# Mutating a nanobody against a MIP18 family-like protein

The target is a MIP18 family-like domain-containing protein from Lactobacillaceae.

Target sequence: MATDEQKEKILTALENVIDPELGIDIVNLGLVYDVDLDEDGLATVNMTLTTMGCPLTDYLSDQINTALKVLPEVDDVDIELVWYPQWTPEMMSRYARISLGIG

Starting nanobody, numbered sequentially rather than by an antibody scheme: QVQLVETGGGLVQPGGSLRLSCTASGFKIILYEMHWVRQAPGKGLEWLSSIAALSEFTSYADSVKGRFTISRDNAKNTLYLQMNSLQPDDTAVYFCARATYSRGEPLLDYWGQGTQVTVSS

Folding the sequences together gives this model.
């Protein structure tokens, strides 16, 4: 449903959502597997967490909602947790790996 | 209009190598998880490999791990499958496919027409 342009806007907005323990945004951490936006303004974020089975915290959920609702096209946000493939540090961008001293 | 076109198939001898290409149009390949899948004569679909959206994370089926390498060139909007040490049971039509996620599960929503790979002596 989302155009590539809409996906890029959503992903850019999600770069404002910082993991408070790692100090890196959730996109560069490789936590976001897919984003979509439907005709009704529902943005869907398919993402994972660094620990399998970990519940989505209210803090993180609030940050995602706040970041995306800045976009005029977005009325509501749905966060879908994805556990496969399991997150690994290899999913981080090069920027994130360098920032954390991993390579 | 979303389109995927595979090229690079052909006839190769056992132990040989081929590189398949999948050129995408209508979308930016970096934004989507991309997959290679094959279908041998008279068999079902067999998943081979994937490369994650926005990262260099790759996954492989055990049957091809160590022999096949998935990669992409974002500037050319093209996905690749390097296939080494080919054996007769690698004979199949090879497809590239794009994934989206629905309710936490990947769905392969667009497929190419496929390219034939034949490994025979």
């Amino acid at each position: 449903m989302a155009t590539d342009e809409q996906k890029e806007k959503i992903l850019t907005a999600l770069e404002n959502v910082i993991d408070p323990e790692l100090g890196i945004d959730i996109v560069n951490l490789g936590l976001v597997y897919d984003v979509d936006l439907d005709e009704d303004g529902l943005a869907t974020v398919n993402m994972t967490l660094t620990t399998m089975g970990c519940p989505l915290t209210d803090y993180l959920s609030d940050q995602i909602n706040t970041a995306l609702k800045v976009l005029p096209e977005v009325d509501d946000v749905d966060i879908e947790l994805v556990w496969y493939p399991q997150w690994t540090p290899e999913m981080m961008s090069r920027y994130a790996r360098i920032s954390l001293g991993i390579g | 209009q979303v389109q995927l076109v595979e090229t690079g198939g052909g006839l190769v001898q056992p132990g040989g190598s081929l590189r398949l290409s999948c050129t995408a149009s209508g979308f930016k390949i970096i934004l989507y998880e991309m997959h290679w899948v094959r279908q041998a004569p008279g068999k079902g679909l067999e998943w081979l490999s994937s490369i994650a959206a926005l990262s260099e994370f790759t996954s492989y089926a055990d049957s091809v791990k160590g022999r096949f390498t998935i990669s992409r060139d974002n500037a050319k909007n093209t996905l690749y499958l390097q296939m080494n040490s080919l054996q007769p049971d690698d004979t199949a039509v090879y497809f590239c496919a794009r994934a989206t996620y629905s309710r936490g599960e990947p769905l392969l929503d667009y497929w190419g027409q496929g390219t034939q790979v034949t490994v025979s002596s």

Every structure and change in binding here comes from prediction, not measurement.

## Step 1: Y32Q, F57I and Y101N

The binder's Y32, in CDR1, hydrogen-bonds to target D4 and rests against K7. Its F57, in CDR2, covers target P85, E90 and M91. Its Y101, in CDR3, lies against target Y33, D34, N46 and V82, with a backbone hydrogen bond to D34. Should we expect this triple mutant to keep, gain or lose binding?

Result: Likely to lose a great deal. No reliable pose emerges, and we cannot single out one mutation.

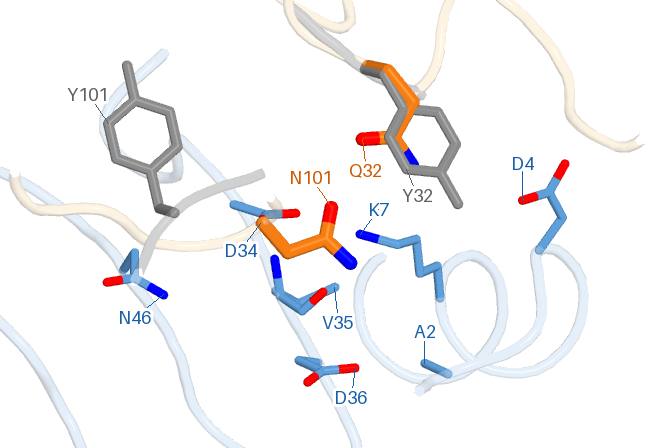
Y101N and Y32Q overlaid on the parent pose, with old side chains gray, new ones orange, and target residues, including D4, K7 and D34, blue. Dashes in these pictures mark polar contacts in a single prediction; the text counts only contacts that most of the models share.

## Step 2: Y32F, T100I and Y101A

Both tyrosines change again, along with CDR3's T100, which only grazes target D34. Which bin does this belong in: stronger binder, weaker binder or no change?

Result: A much weaker binder, as modelled, with no dependable placement. Losing the Y32 hydroxyl and the Y101 ring could both matter.

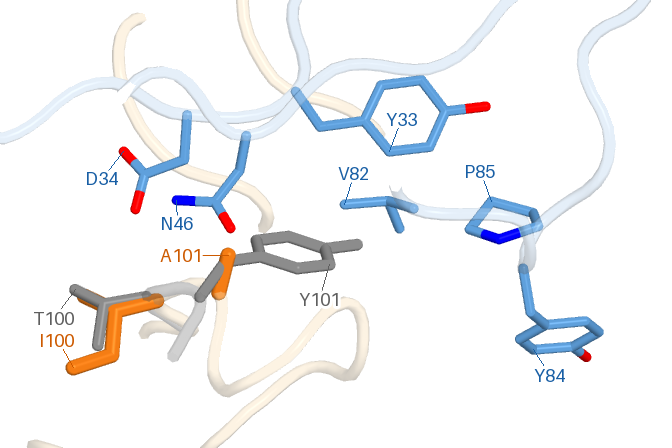
Y101A and T100I overlaid on the parent pose, near target Y33, D34 and V82.

## Step 3: F57M

Flexible methionine replaces the binder ring that covers target P85, E90 and M91. Gain, loss or no change?

Result: A predicted loss. M57 keeps E90 and M91 but leaves P85, and binder G104 loses its backbone hydrogen bond to target N46. Aromatic rings stack well on proline, which may explain the difference.

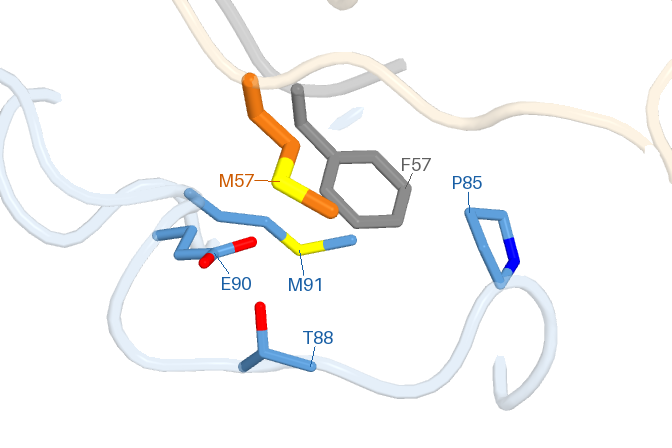
F57M beside target P85, E90 and M91.

## Step 4: F27R, A53L and G104Y

CDR1's F27 brushes target D4, CDR2's A53 brushes target Y33, and CDR3's G104 bonds through its backbone to target N46. Is binding likely to hold, rise or fall?

Result: Likely to fall, despite new contacts. R27 forms a salt bridge with target D4 and a hydrogen bond to the A2 backbone, L53 meets target Y33, and binder L31 gains a backbone bond to target K7. Y104 finds no lasting partner, a cost that may outweigh these additions.

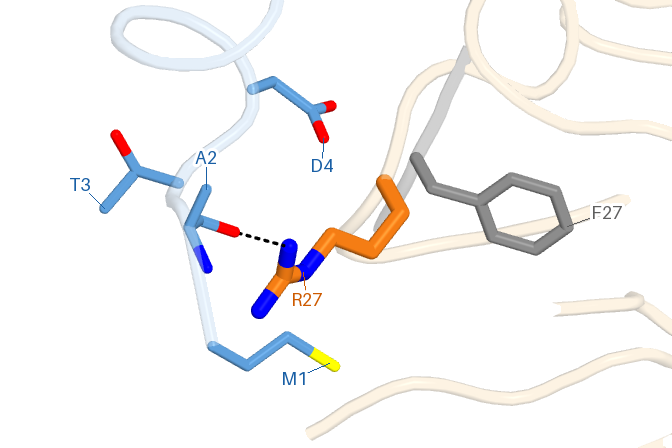
F27R beside target A2 and D4.

## Step 5: Y32F

Binder Y32, which contacts target D4 and K7, gives up only its hydroxyl. Would you sort this as stronger, weaker or unchanged?

Result: Predicted to be much weaker, without a trustworthy pose. Since the ring remains, the hydrogen bond to the D4 carboxylate is probably an anchor.

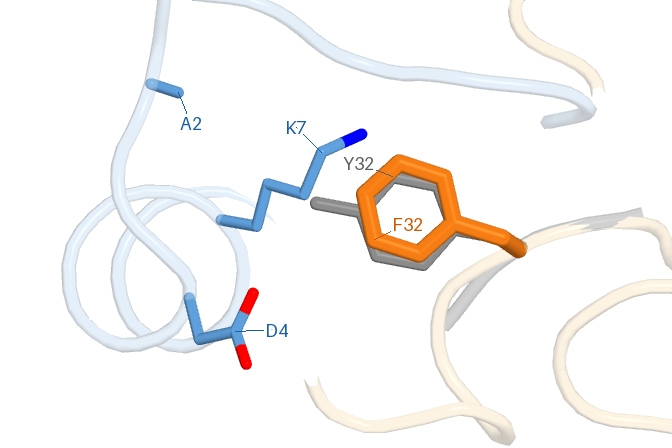
Y32F beside target D4 and K7.

## Step 6: F27P, Y32L and F57W

Three binder aromatics change: F27 at the fringe of target D4, Y32 bonded to D4, and F57 over target P85, E90 and M91. A gain, a loss or neither?

Result: A large computed loss, leaving the pose uncertain. Leucine's inability to bond to D4 could be enough, so we learn little about P27 or W57.

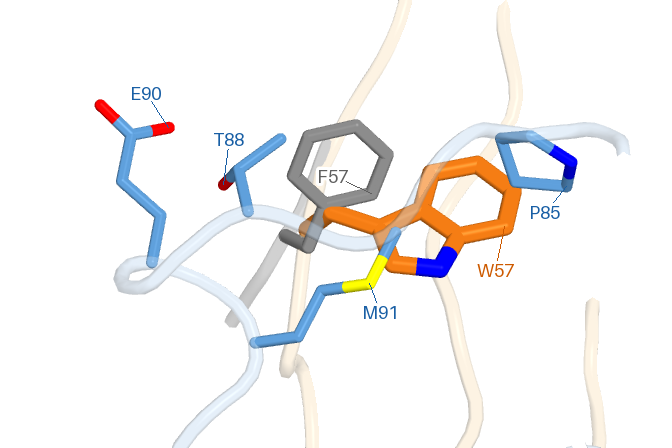
F57W overlaid on the parent pose, near target P85, E90 and M91.

## Step 7: Y32K

Lysine takes the binder tyrosine's place by target D4 and K7. Do you expect binding to be kept, gained or lost?

Result: A heavy loss is expected, and no clear pose forms. Lysine could in principle pair with D4, but it lacks the ring and may be repelled by K7.

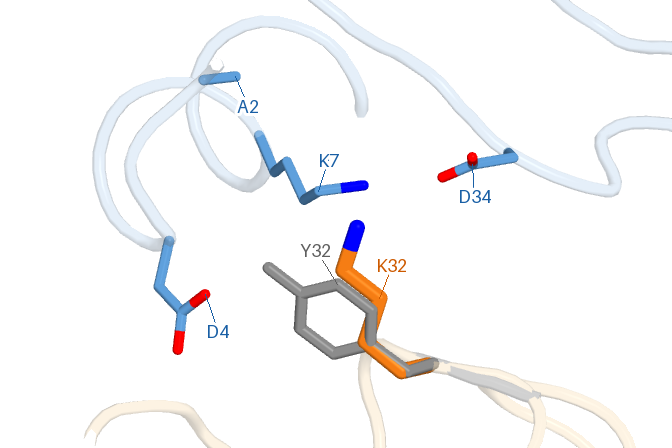
Y32K overlaid on the parent pose, near target D4 and K7.

## Step 8: G104I

Binder G104, whose backbone bonds to target N46, acquires a branched side chain. Stronger binder, weaker binder or no change?

Result: Far weaker in the prediction, with no settled placement. The loop may need glycine's small size or its unusual backbone freedom.

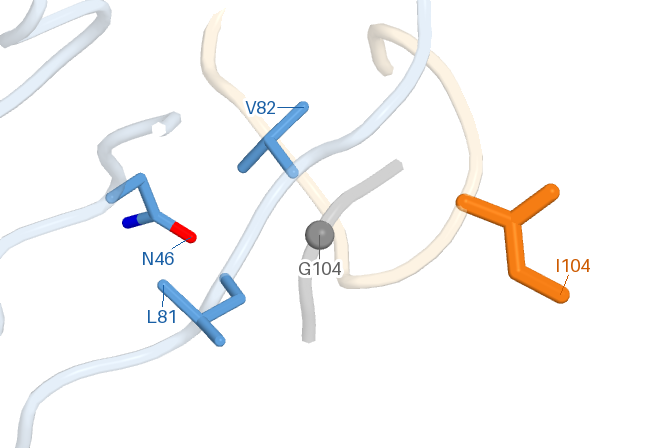
G104I overlaid on the parent pose, near target N46, L81 and V82.

## Step 9: Y101F

The hydroxyl comes off binder Y101, which lies against target Y33, D34, N46 and V82. Gain, loss or no change?

Result: A large predicted loss, with no credible pose. The contacts do not explain this, because the hydrogen bond Y101 makes to D34 uses its backbone.

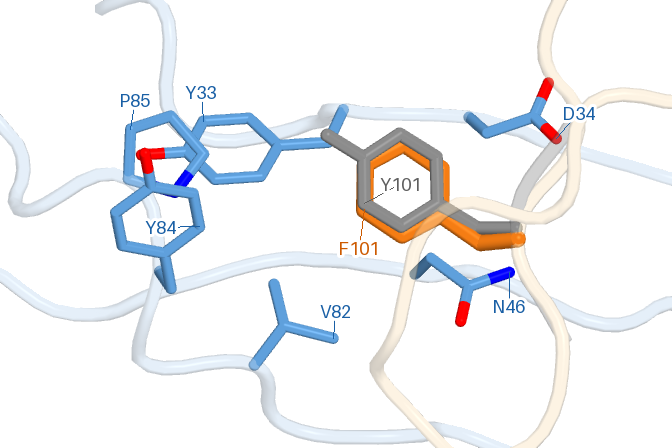
Y101F beside target Y33, D34, N46 and V82.

## Step 10: F27G, L31I and F57Y

Binder F27 skims target D4, L31 nestles against target D4 and E8, and F57 covers the target's P85 patch. Will this variant keep, gain or lose binding?

Result: Likely to lose a lot, and its pose is unresolved. Glycine may loosen CDR1, or isoleucine may fit poorly, but the effects cannot be separated.

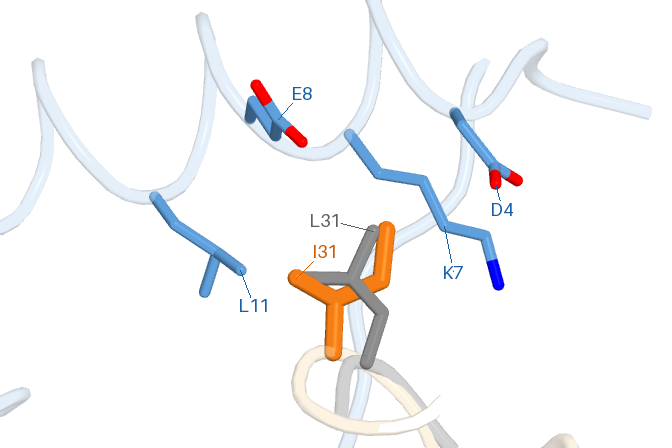
L31I beside target D4, K7, E8 and L11.

## Step 11: I30R

CDR1's I30 has no consistent contact with the target. Where does arginine put us: stronger, weaker or unchanged?

Result: A stronger predicted binder. R30 forms a salt bridge with target E8, which already pairs with binder K28. Added positive charge seems to suit this acidic helix. I30R joins the parent sequence.

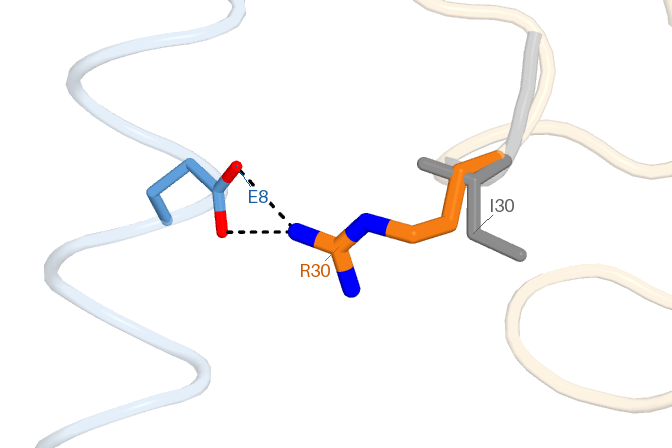
I30R beside target E8.

## Step 12: L31K

Next door, lysine replaces binder L31, which sits against target D4 and E8. Is that a gain, a loss or no change?

Result: A large modelled loss, with no reliable pose. Even among acidic neighbours, this position apparently depends on leucine's shape and nonpolar packing.

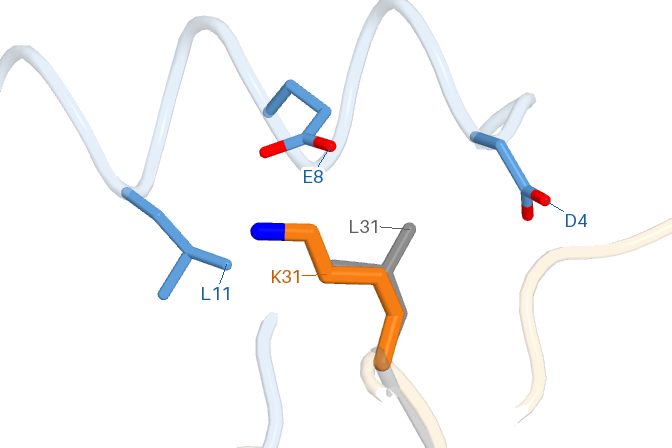
L31K overlaid on the parent pose, near target D4, E8 and L11.

## Step 13: G104L

Leucine replaces the binder glycine bonded to target N46. Should binding hold, improve or decline?

Result: It is expected to decline sharply. L104 loses that bond and merely grazes target Y84. Binder T100 gains a hydrogen bond to target D34, but Y101 leaves target V82, suggesting that the bulk displaces CDR3.

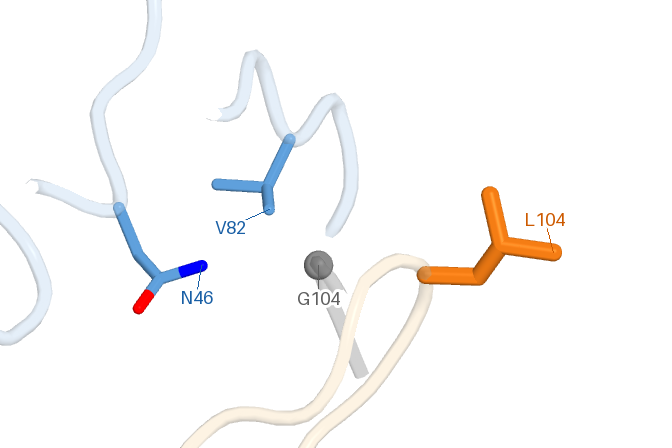
G104L beside target N46 and V82.

## Step 14: S55W, F57N and Y101R

In this parent sequence, CDR2's S55 scarcely reaches target M91, F57 rests on target P85 and M91, and Y101 meets target Y33, D34, N46 and V82. Which bin: stronger, weaker or no change?

Result: Predicted to be much stronger. W55 spreads across target V27, N28, M92 and S93 and hydrogen-bonds to the V27 backbone. N57 touches target E90 and M91. R101 lies against target Y33 and N46 with backbone bonds to D34 and N46, while binder G104 loses its own bond.

Tryptophan's broad ring and hydrogen-bond donor plausibly drive the gain, though no variant isolates it. All three mutations carry forward.

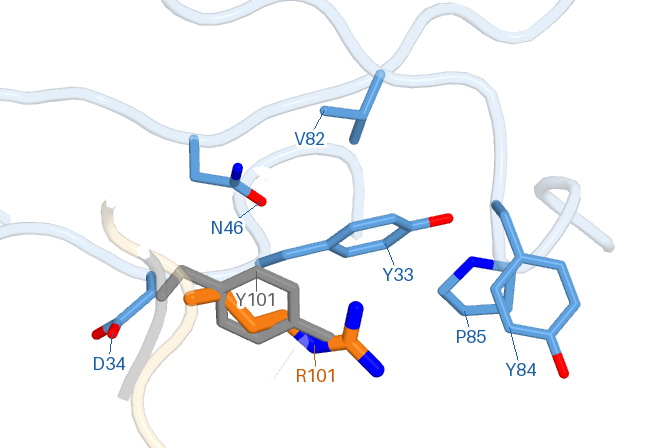
Y101R beside target Y33, D34 and N46.

## Step 15: A52L, N57Y and R101Y

CDR2's A52 has no regular target partner, N57 touches target E90 and M91, and R101 contacts target Y33, D34 and N46. Gain, loss or no change?

Result: A computed gain. L52 reaches target Y33 and M91, and Y57 adds target P85. Y101 recovers its original contacts, and the bond from binder G104 to target N46 returns. Fuller nonpolar packing probably helps, but the credit cannot be divided. This becomes the parent sequence.

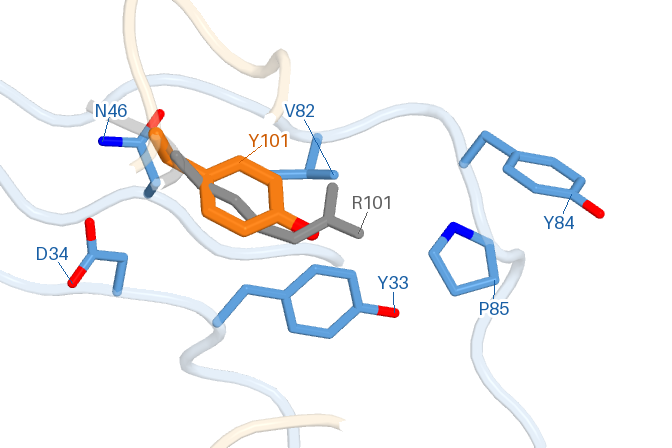
R101Y beside target Y33, D34, N46 and V82.

## Step 16: Y57K

Binder Y57 covers target P85, E90 and M91. With lysine there, do we expect to keep, gain or lose binding?

Result: Likely to lose heavily. K57 forms a salt bridge with E90 and retains M91, but gives up P85. An ion pair seems a poor exchange for the ring's packing.

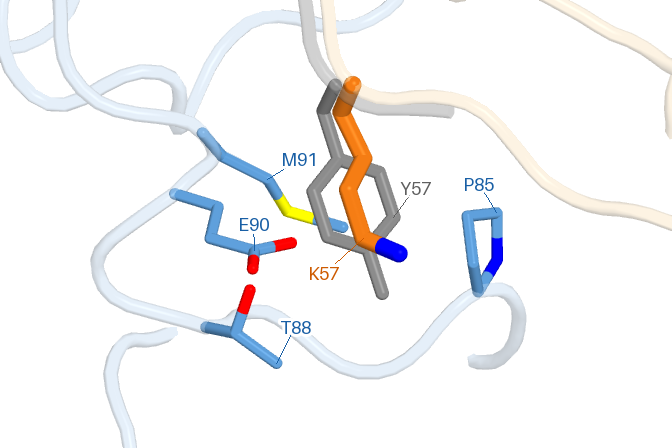
Y57K beside target P85, E90 and M91.

## Step 17: W55D, R103K and G104Q

Binder W55 spans target V27, N28, M92 and S93. In CDR3, R103 lightly touches target N46 and E80, and G104 bonds to N46. Stronger, weaker or the same?

Result: Much weaker, as modelled. K103 makes a salt bridge with target E80 and a backbone bond to N46, and Q104 bonds to target E80 and the L81 backbone. However, D55 only brushes target G30 and M91, and Y57 leaves target E90. The new polar contacts probably cannot repay the loss of tryptophan, and replacing glycine may also hurt.

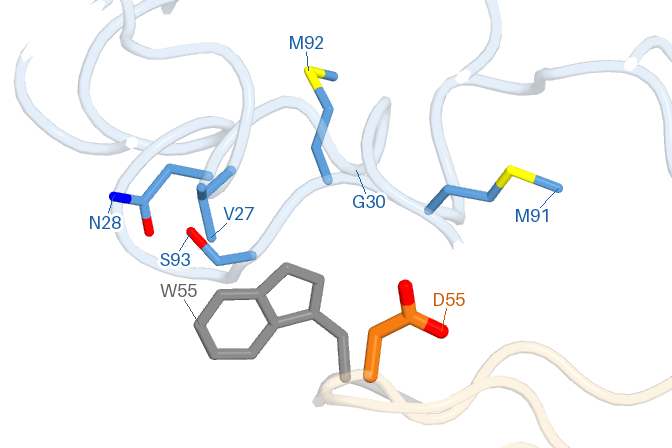
W55D beside target V27, N28, M92 and S93.

## Step 18: Y57P

Proline replaces the binder tyrosine over target P85, E90 and M91. Gain, loss or neither?

Result: A predicted loss. P57 retains only M91, presumably because its small ring cannot span the patch.

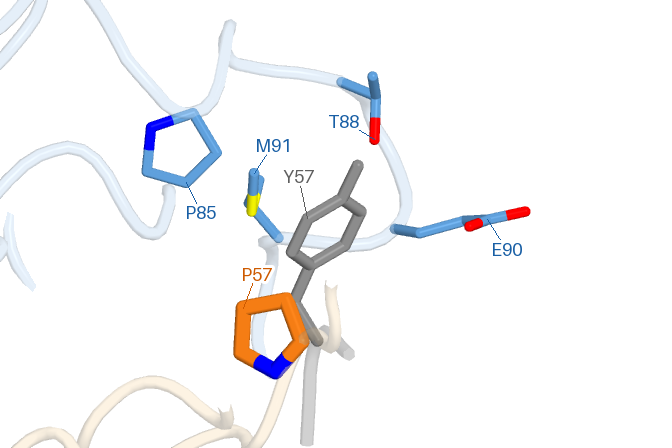
Y57P beside target P85, E90 and M91.

## Step 19: Y57M

Methionine replaces that same tyrosine, again facing target P85, E90 and M91. Is binding expected to hold, grow or drop?

Result: Likely to drop steeply. M57 keeps E90 and M91 but misses P85, as in step 3, again suggesting that an aromatic ring fits best.

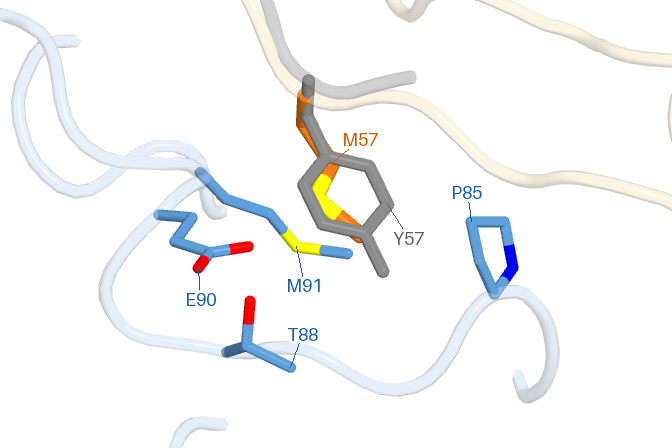
Y57M beside target P85, E90 and M91.

## What the target wants from a binder

The best design comes from step 15. It carries I30R, A52L, S55W and F57Y, has a confidently modelled interface, and is predicted to bind far better than the starting nanobody.

Final sequence: QVQLVETGGGLVQPGGSLRLSCTASGFKIRLYEMHWVRQAPGKGLEWLSSILALWEYTSYADSVKGRFTISRDNAKNTLYLQMNSLQPDDTAVYFCARATYSRGEPLLDYWGQGTQVTVSS

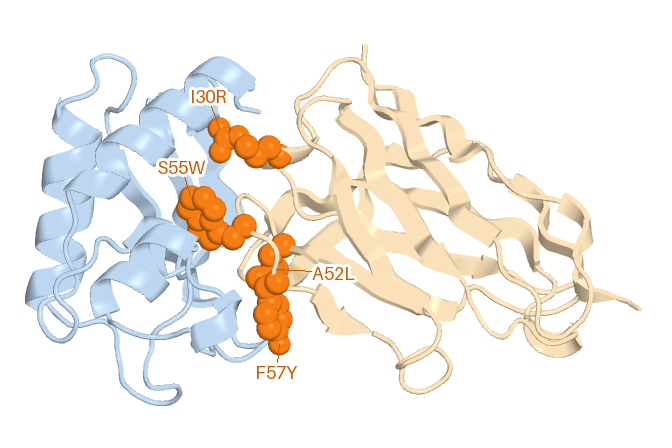
The final complex, with the target pale blue, the binder pale orange, and side chains that differ from the start as orange spheres.

In CDR1, the predictions favor positive K28 and R30 facing target E8, leucine at 31, and a tyrosine at 32 to hydrogen-bond to target D4. In CDR2, they favor nonpolar bulk: L52 against target Y33 and M91, L54 against target L11, W55 across the target's V27 and M92 region, and an aromatic ring at 57 reaching target P85. The support for L52 and W55 comes only from combined mutations. In CDR3, they favor Y101 against the target's strands and glycine at 104, although R101 also appears in one improved combination.

The predictions argue against removing the hydroxyl from binder Y32 or Y101, adding bulk at 104, or trading a well-packed side chain for a charge. The one salt bridge that improves predicted binding by itself comes from a position that had no steady contact to give up.